Side-chain swaps in a minibinder against TsaB

The binder covers a mostly helical surface of TsaB from Acidobacteriaceae, the dimerization subunit of the tRNA threonylcarbamoyltransferase complex. Small and hydrophobic side chains line this surface, with charged ones around them.

Target sequence: MLLAIDTCGNTGTIALALREGESMMVIGTAELAGKTYSAMLVPRLRELFEAHHVDRQHIEAIVVVNGPGSFTGVRVGLSAVKGLAEVLATPIIAVSRLQVLAHKEQKRFAALDAGRGEFYFRDDNPGAPSEALLTLGELRDAAPAASELVVCEEKVAAAFPEACLVTAPTATDALAVALPRLRAGDFDDLASLDGNYLRRSDAELFARKPEAVAGKTQSA

Starting binder, 89 residues: MIFFRRLKFPETGADDAEGRFEFLSYYRPLYRRLKGSPDFEAFLREAKEFIAENLAKLSVDFSLEDLKFYFGDEEMARQFFELFKEARR

This is the structural model for those sequences.
């Protein structure tokens, strides 16, 4: 049995799947309303396991989407998954939300709204995948063939009319991305695993406010 | 505090229960290591104090059944459930 958890977007999702040879079969899913992840994640997991008569001992790995996305959602999901993996004695595979998005259409580029006129961006180049926080102009330069850009937000699609607009990534989609690593036994180190934070904390950014410095009354 | 001095909650504002899973993940291995030792009662006393001092960040009620599921240990879950109830009072 495989368990997948994604709490990085506006709606959280959970998936349970059986691994069958080179493929898998999703047997159950659940959704979590935004802003309820910390309160509802465990009850929804318990309900899902009970509904499908799944014993925790049957879970062989956990796939977690570690961002980018909702800062609180990433942290809650990752902390909960680390705790579950310890109890289940299971390995973890963390996947990028951008990687999952690009994979939905097998396209080279993916972008998510990062707020403040910025975008989380992935170039899914097979030889050298990369992710960054970009301005709109930088995104246009980085993805010159917009038909190779996958997005899941209408606001972003409006800025890139040739982009492929799809539904938001789910935990089921994350399982598909993780499957080659599952087959290879290529797991993340639980102790060092952290969120995929492409934006530095607001505290770091606000420590260098140029306008606040220009507003000083010092006679310099 | 001796047993919980390493546990840090995030400084940036989040949902009022953000620290819940971080606390549970810290509590569980300590419980396992210290159960049956001379330090166990002191550990439980510090845990209660820590919960009481951080109640706003830990304030979402855990059902006993949710704790049993998450801990994978009925005795540990019952002990934690009682500590949380006592820390509220």
């Amino acid at each position: 049995m495989l368990l997948a958890i994604d709490t990085c977007g506006n709606t959280g999702t959970i998936a349970l799947a059986l691994r069958e040879g080179e493929s898998m079969m999703v047997i159950g899913t659940a959704e979590l309303a935004g802003k309820t992840y910390s309160a509802m994640l465990v009850p929804r997991l318990r309900e899902l396991f009970e509904a499908h008569h799944v014993d925790r001992q049957h879970i062989e790995a956990i796939v977690v989407v570690n961002g980018p996305g909702s800062f609180t959602g990433v942290r809650v999901g990752l902390s909960a998954v680390k705790g579950l993996a310890e109890v289940l004695a299971t390995p973890i595979i963390a996947v990028s939300r951008l990687q999952v998005l690009a994979h939905k259409e097998q396209k080279r580029f993916a972008a998510l709204d990062a707020g403040r006129g910025e975008f989380y961006f992935r170039d899914d180049n097979p030889g050298a995948p990369s992710e960054a926080l970009l301005t709109l102009g930088e995104l246009r330069d980085a993805a010159p063939a917009a038909s190779e850009l996958v997005v899941c937000e209408e606001k972003v699609a409006a800025a890139f009319p040739e982009a492929c607009l799809v539904t938001a990534p789910t935990a089921t989609d994350a399982l598909a991305v993780a499957l080659p690593r599952l087959r290879a036994g290529d797991f993340d180190d639980l102790a060092s695993l952290d969120g995929n934070y492409l934006r530095r904390s607001d505290a770091e950014l606000f420590a260098r406010k140029p306008e606040a410095v220009a507003g000083k009354t010092q006679s310099a | 505090m001796i047993f919980f001095r390493r546990l840090k909650f995030p400084e940036t504002g989040a949902d009022d229960a953000e620290g819940r899973f971080e606390f549970l993940s810290y509590y569980r291995p300590l419980y396992r290591r210290l159960k049956g030792s001379p330090d166990f009662e002191a550990f439980l006393r510090e845990a209660k104090e820590f919960i009481a001092e951080n109640l706003a960040k830990l304030s979402v009620d855990f059902s006993l059944e949710d704790l049993k599921f998450y801990f994978g240990d009925e005795e540990m879950a019952r002990q934690f459930f009682e500590l949380f109830k006592e820390a509220r009072r």

At the start, the binder's helix 1 lays Phe21 against target Val42, Val76 and Ala80, while its Glu18 and Glu22 pair with target Arg75. Helix 3 brings Asp66 to target Arg46, with Phe69 and Tyr70 on the hydrophobic surface nearby. All structures and binding outcomes here are computed, not measured.

The first candidate alters the binder by swapping loop residue Pro10 to Ile. Its predicted grip stays about as it was. Proline lies against target Arg75, whereas isoleucine, in a shifted pose, only grazes target Phe206. The starting design remains the running best.

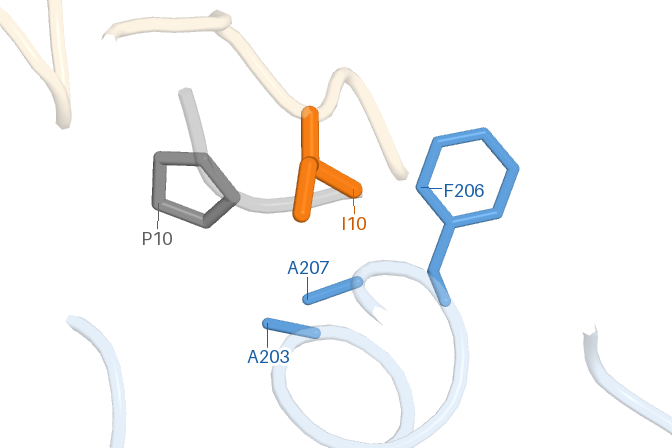
Pro10 to Ile near target Phe206, with the old side chain gray, the new one orange and target residues blue. The close-ups each come from a single predicted structure, whose polar contacts are dashed; the text goes by what most predictions agree on, which may be fewer bonds.

Introducing Tyr70 to Val into helix 3 decreases predicted affinity. Tyrosine spans target Val42, Gly83 and Leu84, while valine reaches Val42 and Val87. The pose shifts, and binder Phe21 leaves target Val76 and Ser79. Valine is probably too short to fill the ring's place.

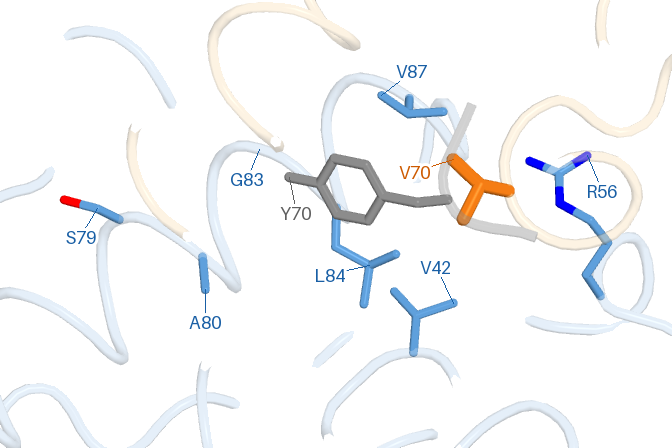
Tyr70 to Val among target Val42, Gly83, Leu84 and Val87.

The modeled complex suggests that two loop swaps, Ala17 to Gly and Phe62 to Trp, tighten binding. Position 17 skims the target either way. Phe62 has no steady contact, but tryptophan rests on target Val42 and Pro43 and hydrogen bonds to the backbone of Ala39. Its larger ring and NH donor plausibly help, though neither swap is tested alone. This becomes the running best.

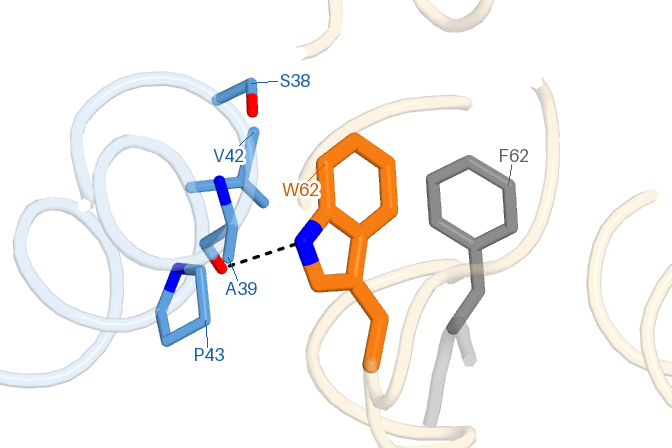
Phe62 to Trp beside target Ala39, Val42 and Pro43.

Next, the binder is altered by Asp16 to Ser in a loop and Phe69 to His in helix 3. Its predicted grip is greatly loosened. Asp16 had contacted target Ser38 and Thr72, and Phe69 had nestled among target Leu45, Arg46, Phe49 and Arg56. The variant cannot be placed reliably, so its contacts are unknown. A smaller, polar ring may suit that site poorly, but the swaps are not separated.

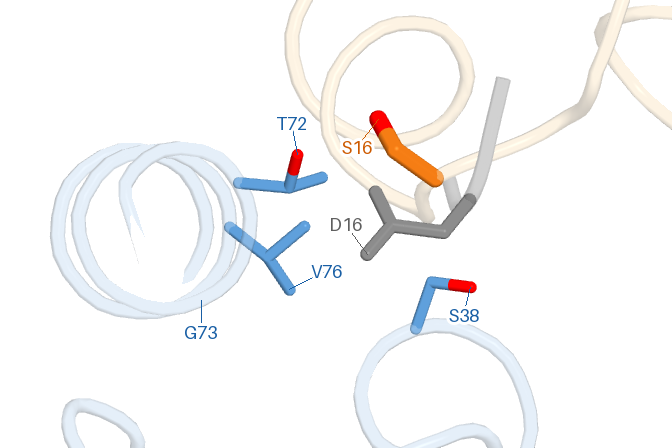
Asp16 to Ser near target Ser38 and Thr72, overlaid on the earlier design's pose.

Introducing Glu18 to Gln into helix 1 leaves predicted affinity about unchanged. The salt bridge to target Arg75 becomes a hydrogen bond, and glutamine also touches target Val76. A neutral polar partner seems adequate here, but Glu18 stays.

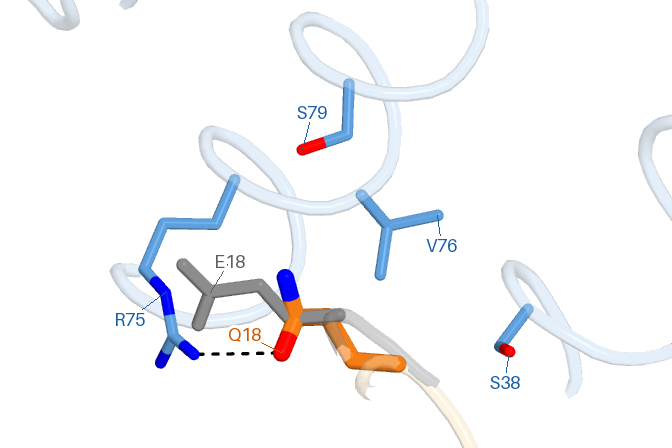
Glu18 to Gln beside target Arg75 and Val76.

Modeling suggests that the loop swap Asp16 to Thr hardly changes binding. Threonine gives up the backbone hydrogen bond to target Ser38 and the contact with Thr72, so these appear dispensable. That casts suspicion on His69 in the earlier pair, although serine itself is never tested alone.

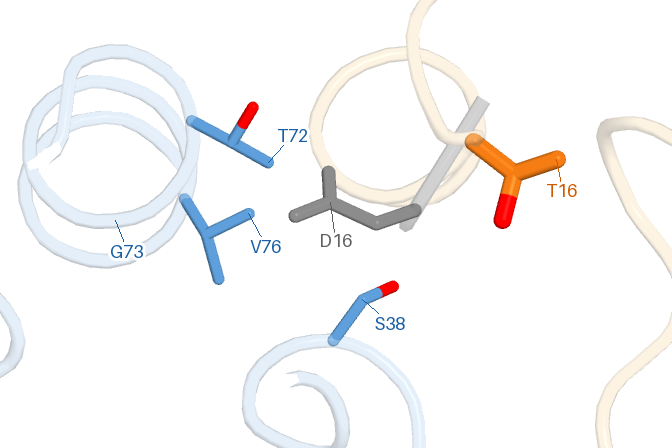
Asp16 to Thr near target Ser38 and Thr72.

The binder is now altered by Phe69 to Trp in helix 3. Its predicted grip is thereby tightened. Tryptophan keeps the contacts with target Leu45, Arg46, Phe49 and Arg56, including the backbone hydrogen bond to Arg56, and also reaches Leu84. The larger ring likely fills this site more completely. Meanwhile, binder Glu22 replaces Glu18 in the salt bridge to target Arg75. Trp69 joins the running best.

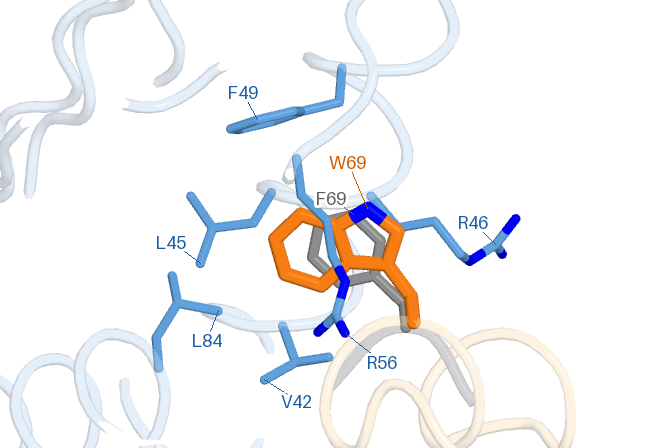
Phe69 to Trp among target Leu45, Arg46, Phe49, Arg56 and Leu84.

Introducing Gly13 to Arg in a loop and Phe71 to Leu in helix 3 increases predicted affinity. Glycine has no steady contact, and arginine sits near the like charge of target Arg75. Binder position 71 only brushes target Arg56 and Val87, before and after. These contacts do not explain the gain, though a shift in pose restores binder Glu18's salt bridge to target Arg75. Both swaps enter the running best.

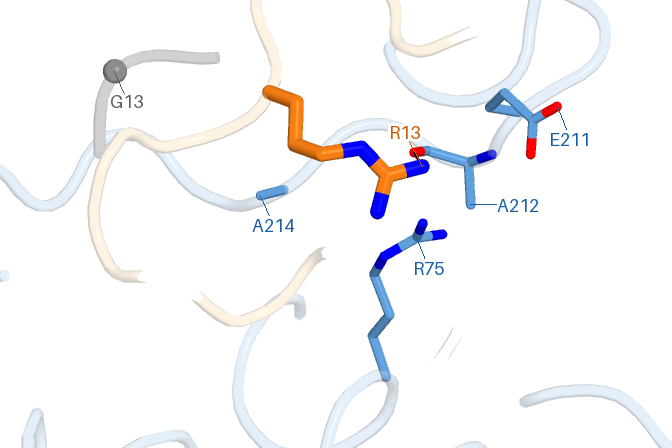
Gly13 to Arg near target Arg75 and Glu211.

The modeled complex suggests that Arg28 to Tyr with Pro29 to Arg, both in helix 1, leaves binding much the same. Tyrosine keeps arginine's contact with target Val87 and adds Glu86. Arg29 forms a salt bridge to target Glu86, which proline only grazed. Losses elsewhere, including binder Tyr70's contact with target Ala80, may offset this. Neither swap is kept.

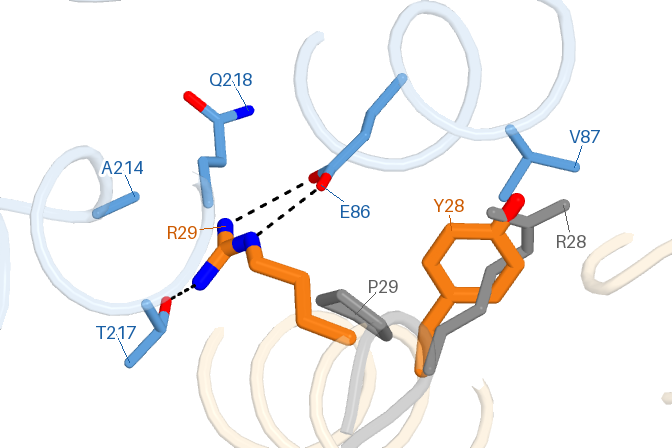
Arg28 to Tyr and Pro29 to Arg beside target Glu86 and Val87.

Altering the binder by the loop swap Glu11 to Leu loosens its predicted grip. Neither side chain holds a steady contact, so the cause seems indirect. Binder Val60 loses touch with target Ser38, and leucine may leave a greasy group exposed to water.

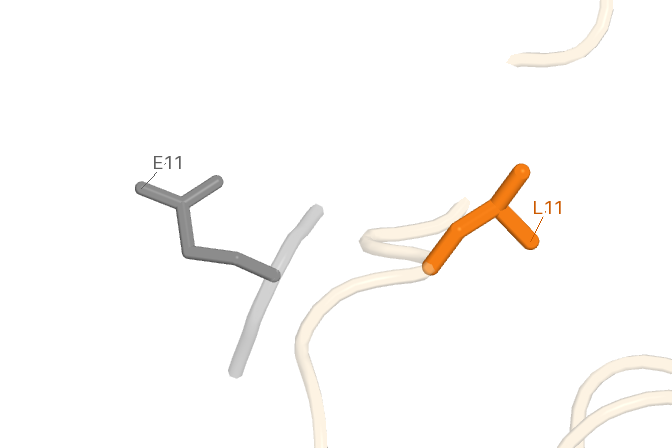
Glu11 to Leu, with no target residue close enough to draw.

Introducing Pro10 to Arg in the loop and Gly19 to Ala in helix 1 decreases predicted affinity. Proline here just skims target Glu211, while arginine lies against target Phe71 and near Arg75, where repulsion is possible. Position 19 stays off the target, and binder Phe21 loses target Ser38. Either swap could be responsible.

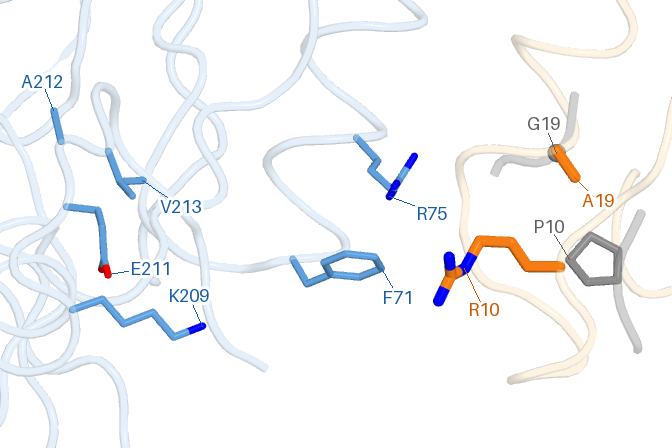
Pro10 to Arg and Gly19 to Ala, with target Phe71, Arg75 and Glu211.

Modeling suggests that Arg28 to Leu in helix 1 loosens binding relative to the running best. Both side chains touch target Val87. Binder Glu22 loses its salt bridge to target Arg75, but that also happens in candidates that fare no worse, so the contacts leave the drop unexplained.

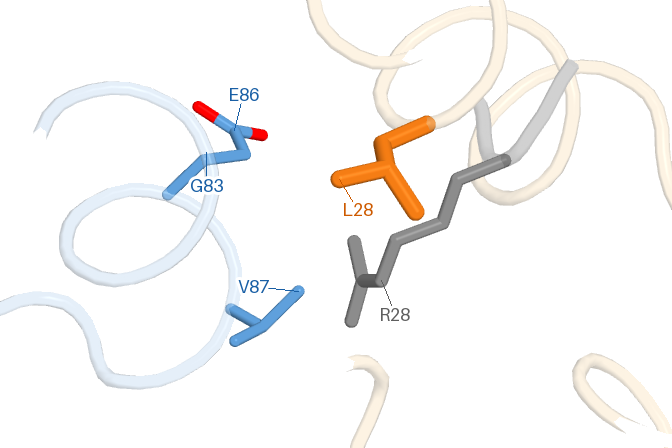
Arg28 to Leu beside target Glu86 and Val87.

The binder is altered by Asp15 to Pro in a loop. Its computed grip weakens. Neither residue contacts the target steadily. Proline restricts the backbone and removes a negative charge, and either might matter.

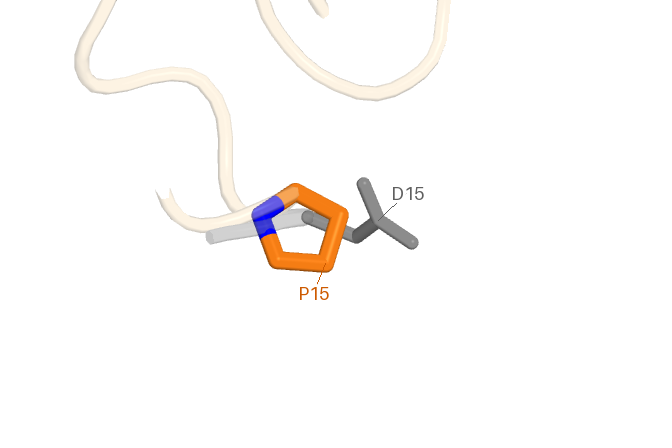
Asp15 to Pro, with no target residue within drawing range.

Introducing Arg28 to Tyr in helix 1 and Ser59 to Phe in a loop lowers predicted affinity. Tyrosine touches target Val87 as arginine does, and position 59 finds no partner with either side chain. The added rings thus gain no new contact, while binder Tyr70 loses target Ala80.

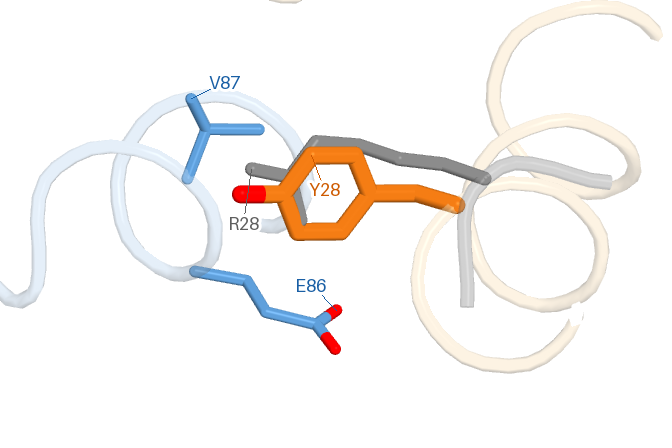
Arg28 to Tyr next to target Glu86 and Val87.

The modeled complex suggests that Pro10 to Arg in the loop, with Arg28 to Tyr in helix 1, loosens binding. Arg10 trades proline's slight touch on target Glu211 for target Phe71, and Tyr28 adds target Glu86 to Val87. The pose shifts, and binder Val60 leaves target Ser38. Both Arg10 candidates fare worse, but neither isolates that swap.

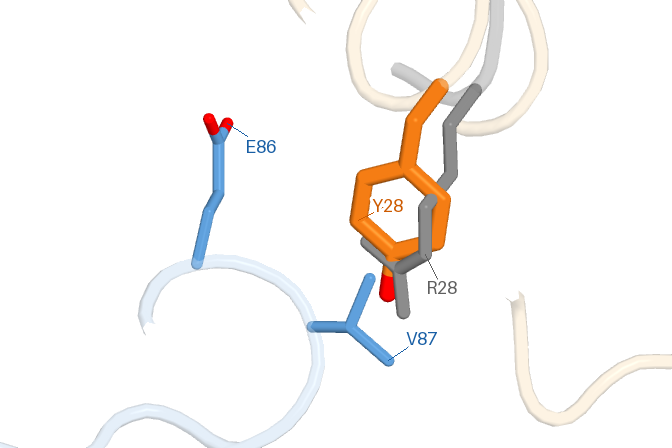
Arg28 to Tyr alongside target Glu86 and Val87.

The binder is altered by Glu18 to Lys in helix 1 and Glu65 to Tyr in helix 3. Its predicted grip is greatly loosened. Lysine puts a positive charge against target Arg75, where glutamate made a salt bridge. Tyrosine keeps the contact with target Arg46 and hydrogen bonds to Glu50. Since neutral Gln18 was tolerated, repulsion is a likely cause, though removing the acid beside target Arg46 may contribute.

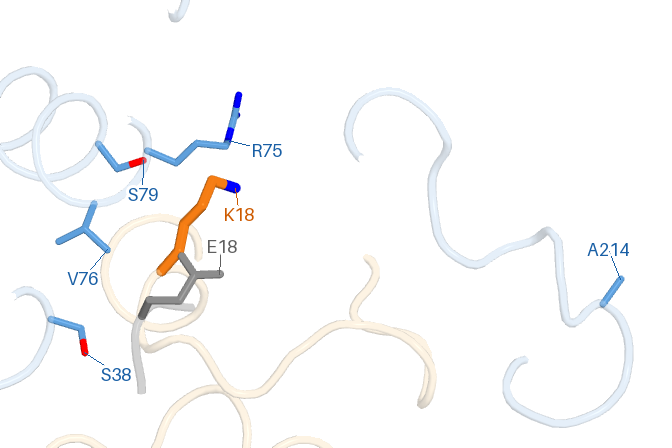
Glu18 to Lys near target Arg75 and Val76.

Introducing Pro29 to Arg in helix 1 and Phe80 to Leu in helix 4 leaves predicted affinity about unchanged. Arginine again turns a glancing touch on target Glu86 into a salt bridge, while binder position 80 stays off the target. The pose shifts and binder Glu22 loses its bridge to target Arg75, perhaps an even trade. Neither swap is kept.

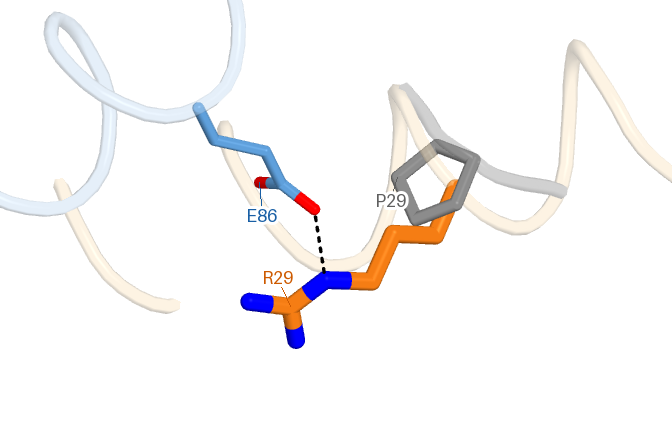
Pro29 to Arg beside target Glu86.

Modeling suggests that Glu18 to Asp in helix 1, with the loop swap Val60 to Ile, loosens binding. Aspartate keeps the salt bridge to target Arg75, and adds Thr72 and a backbone hydrogen bond to Ser38. In the shifted pose, isoleucine loses valine's hold on target Ser38 and Ala39. Either the shorter acid or the bulkier loop residue could disturb the fit.

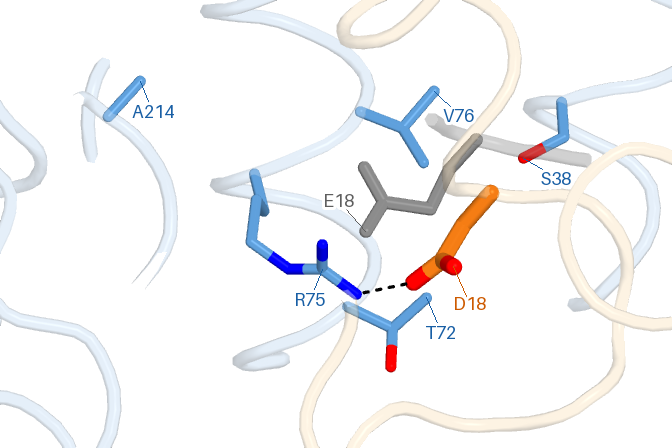
Glu18 to Asp among target Ser38, Thr72 and Arg75.

The best design overall carries Gly13 to Arg, Ala17 to Gly, Phe62 to Trp, Phe69 to Trp and Phe71 to Leu. It is predicted to bind far better than the start, with a confidently modeled interface.

Final binder: MIFFRRLKFPETRADDGEGRFEFLSYYRPLYRRLKGSPDFEAFLREAKEFIAENLAKLSVDWSLEDLKWYLGDEEMARQFFELFKEARR

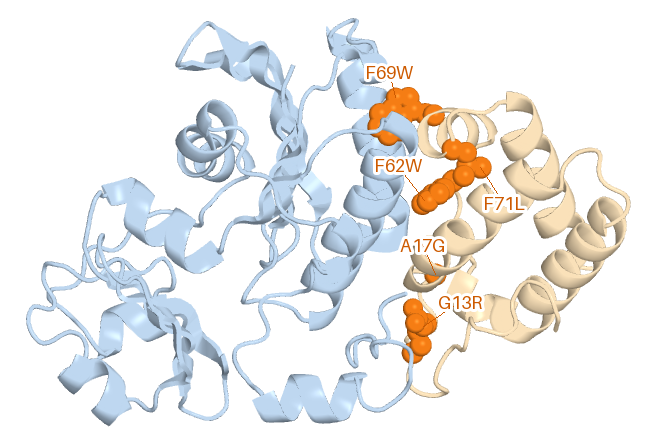
The final complex, with the target pale blue, the binder pale orange and the changed side chains as orange spheres.

The predictions favor large aromatic side chains over this target's hydrophobic surface. The clearest cases are binder Trp69, between target Leu45, Phe49 and Leu84, and binder Tyr70, across target Val42, Ala80 and Gly83. Binder Trp62 covers target Pro43 and hydrogen bonds to nearby backbone, though its benefit is never isolated. Binder Phe21 against target Val76 and Val60 against target Ala39 complete the packing.

Around these, the favored design sets binder Glu18 and Glu22 by target Arg75, and Glu65 and Asp66 by target Arg46. Glutamine is tolerated at 18, arginine remains the choice at 28, and a salt bridge to target Glu86 brings no evident gain. The predictions argue against shrinking binder Tyr70, Leu at 11 or 28, and Pro at 15. Less certainly, they discourage His69, Lys18 and Arg10.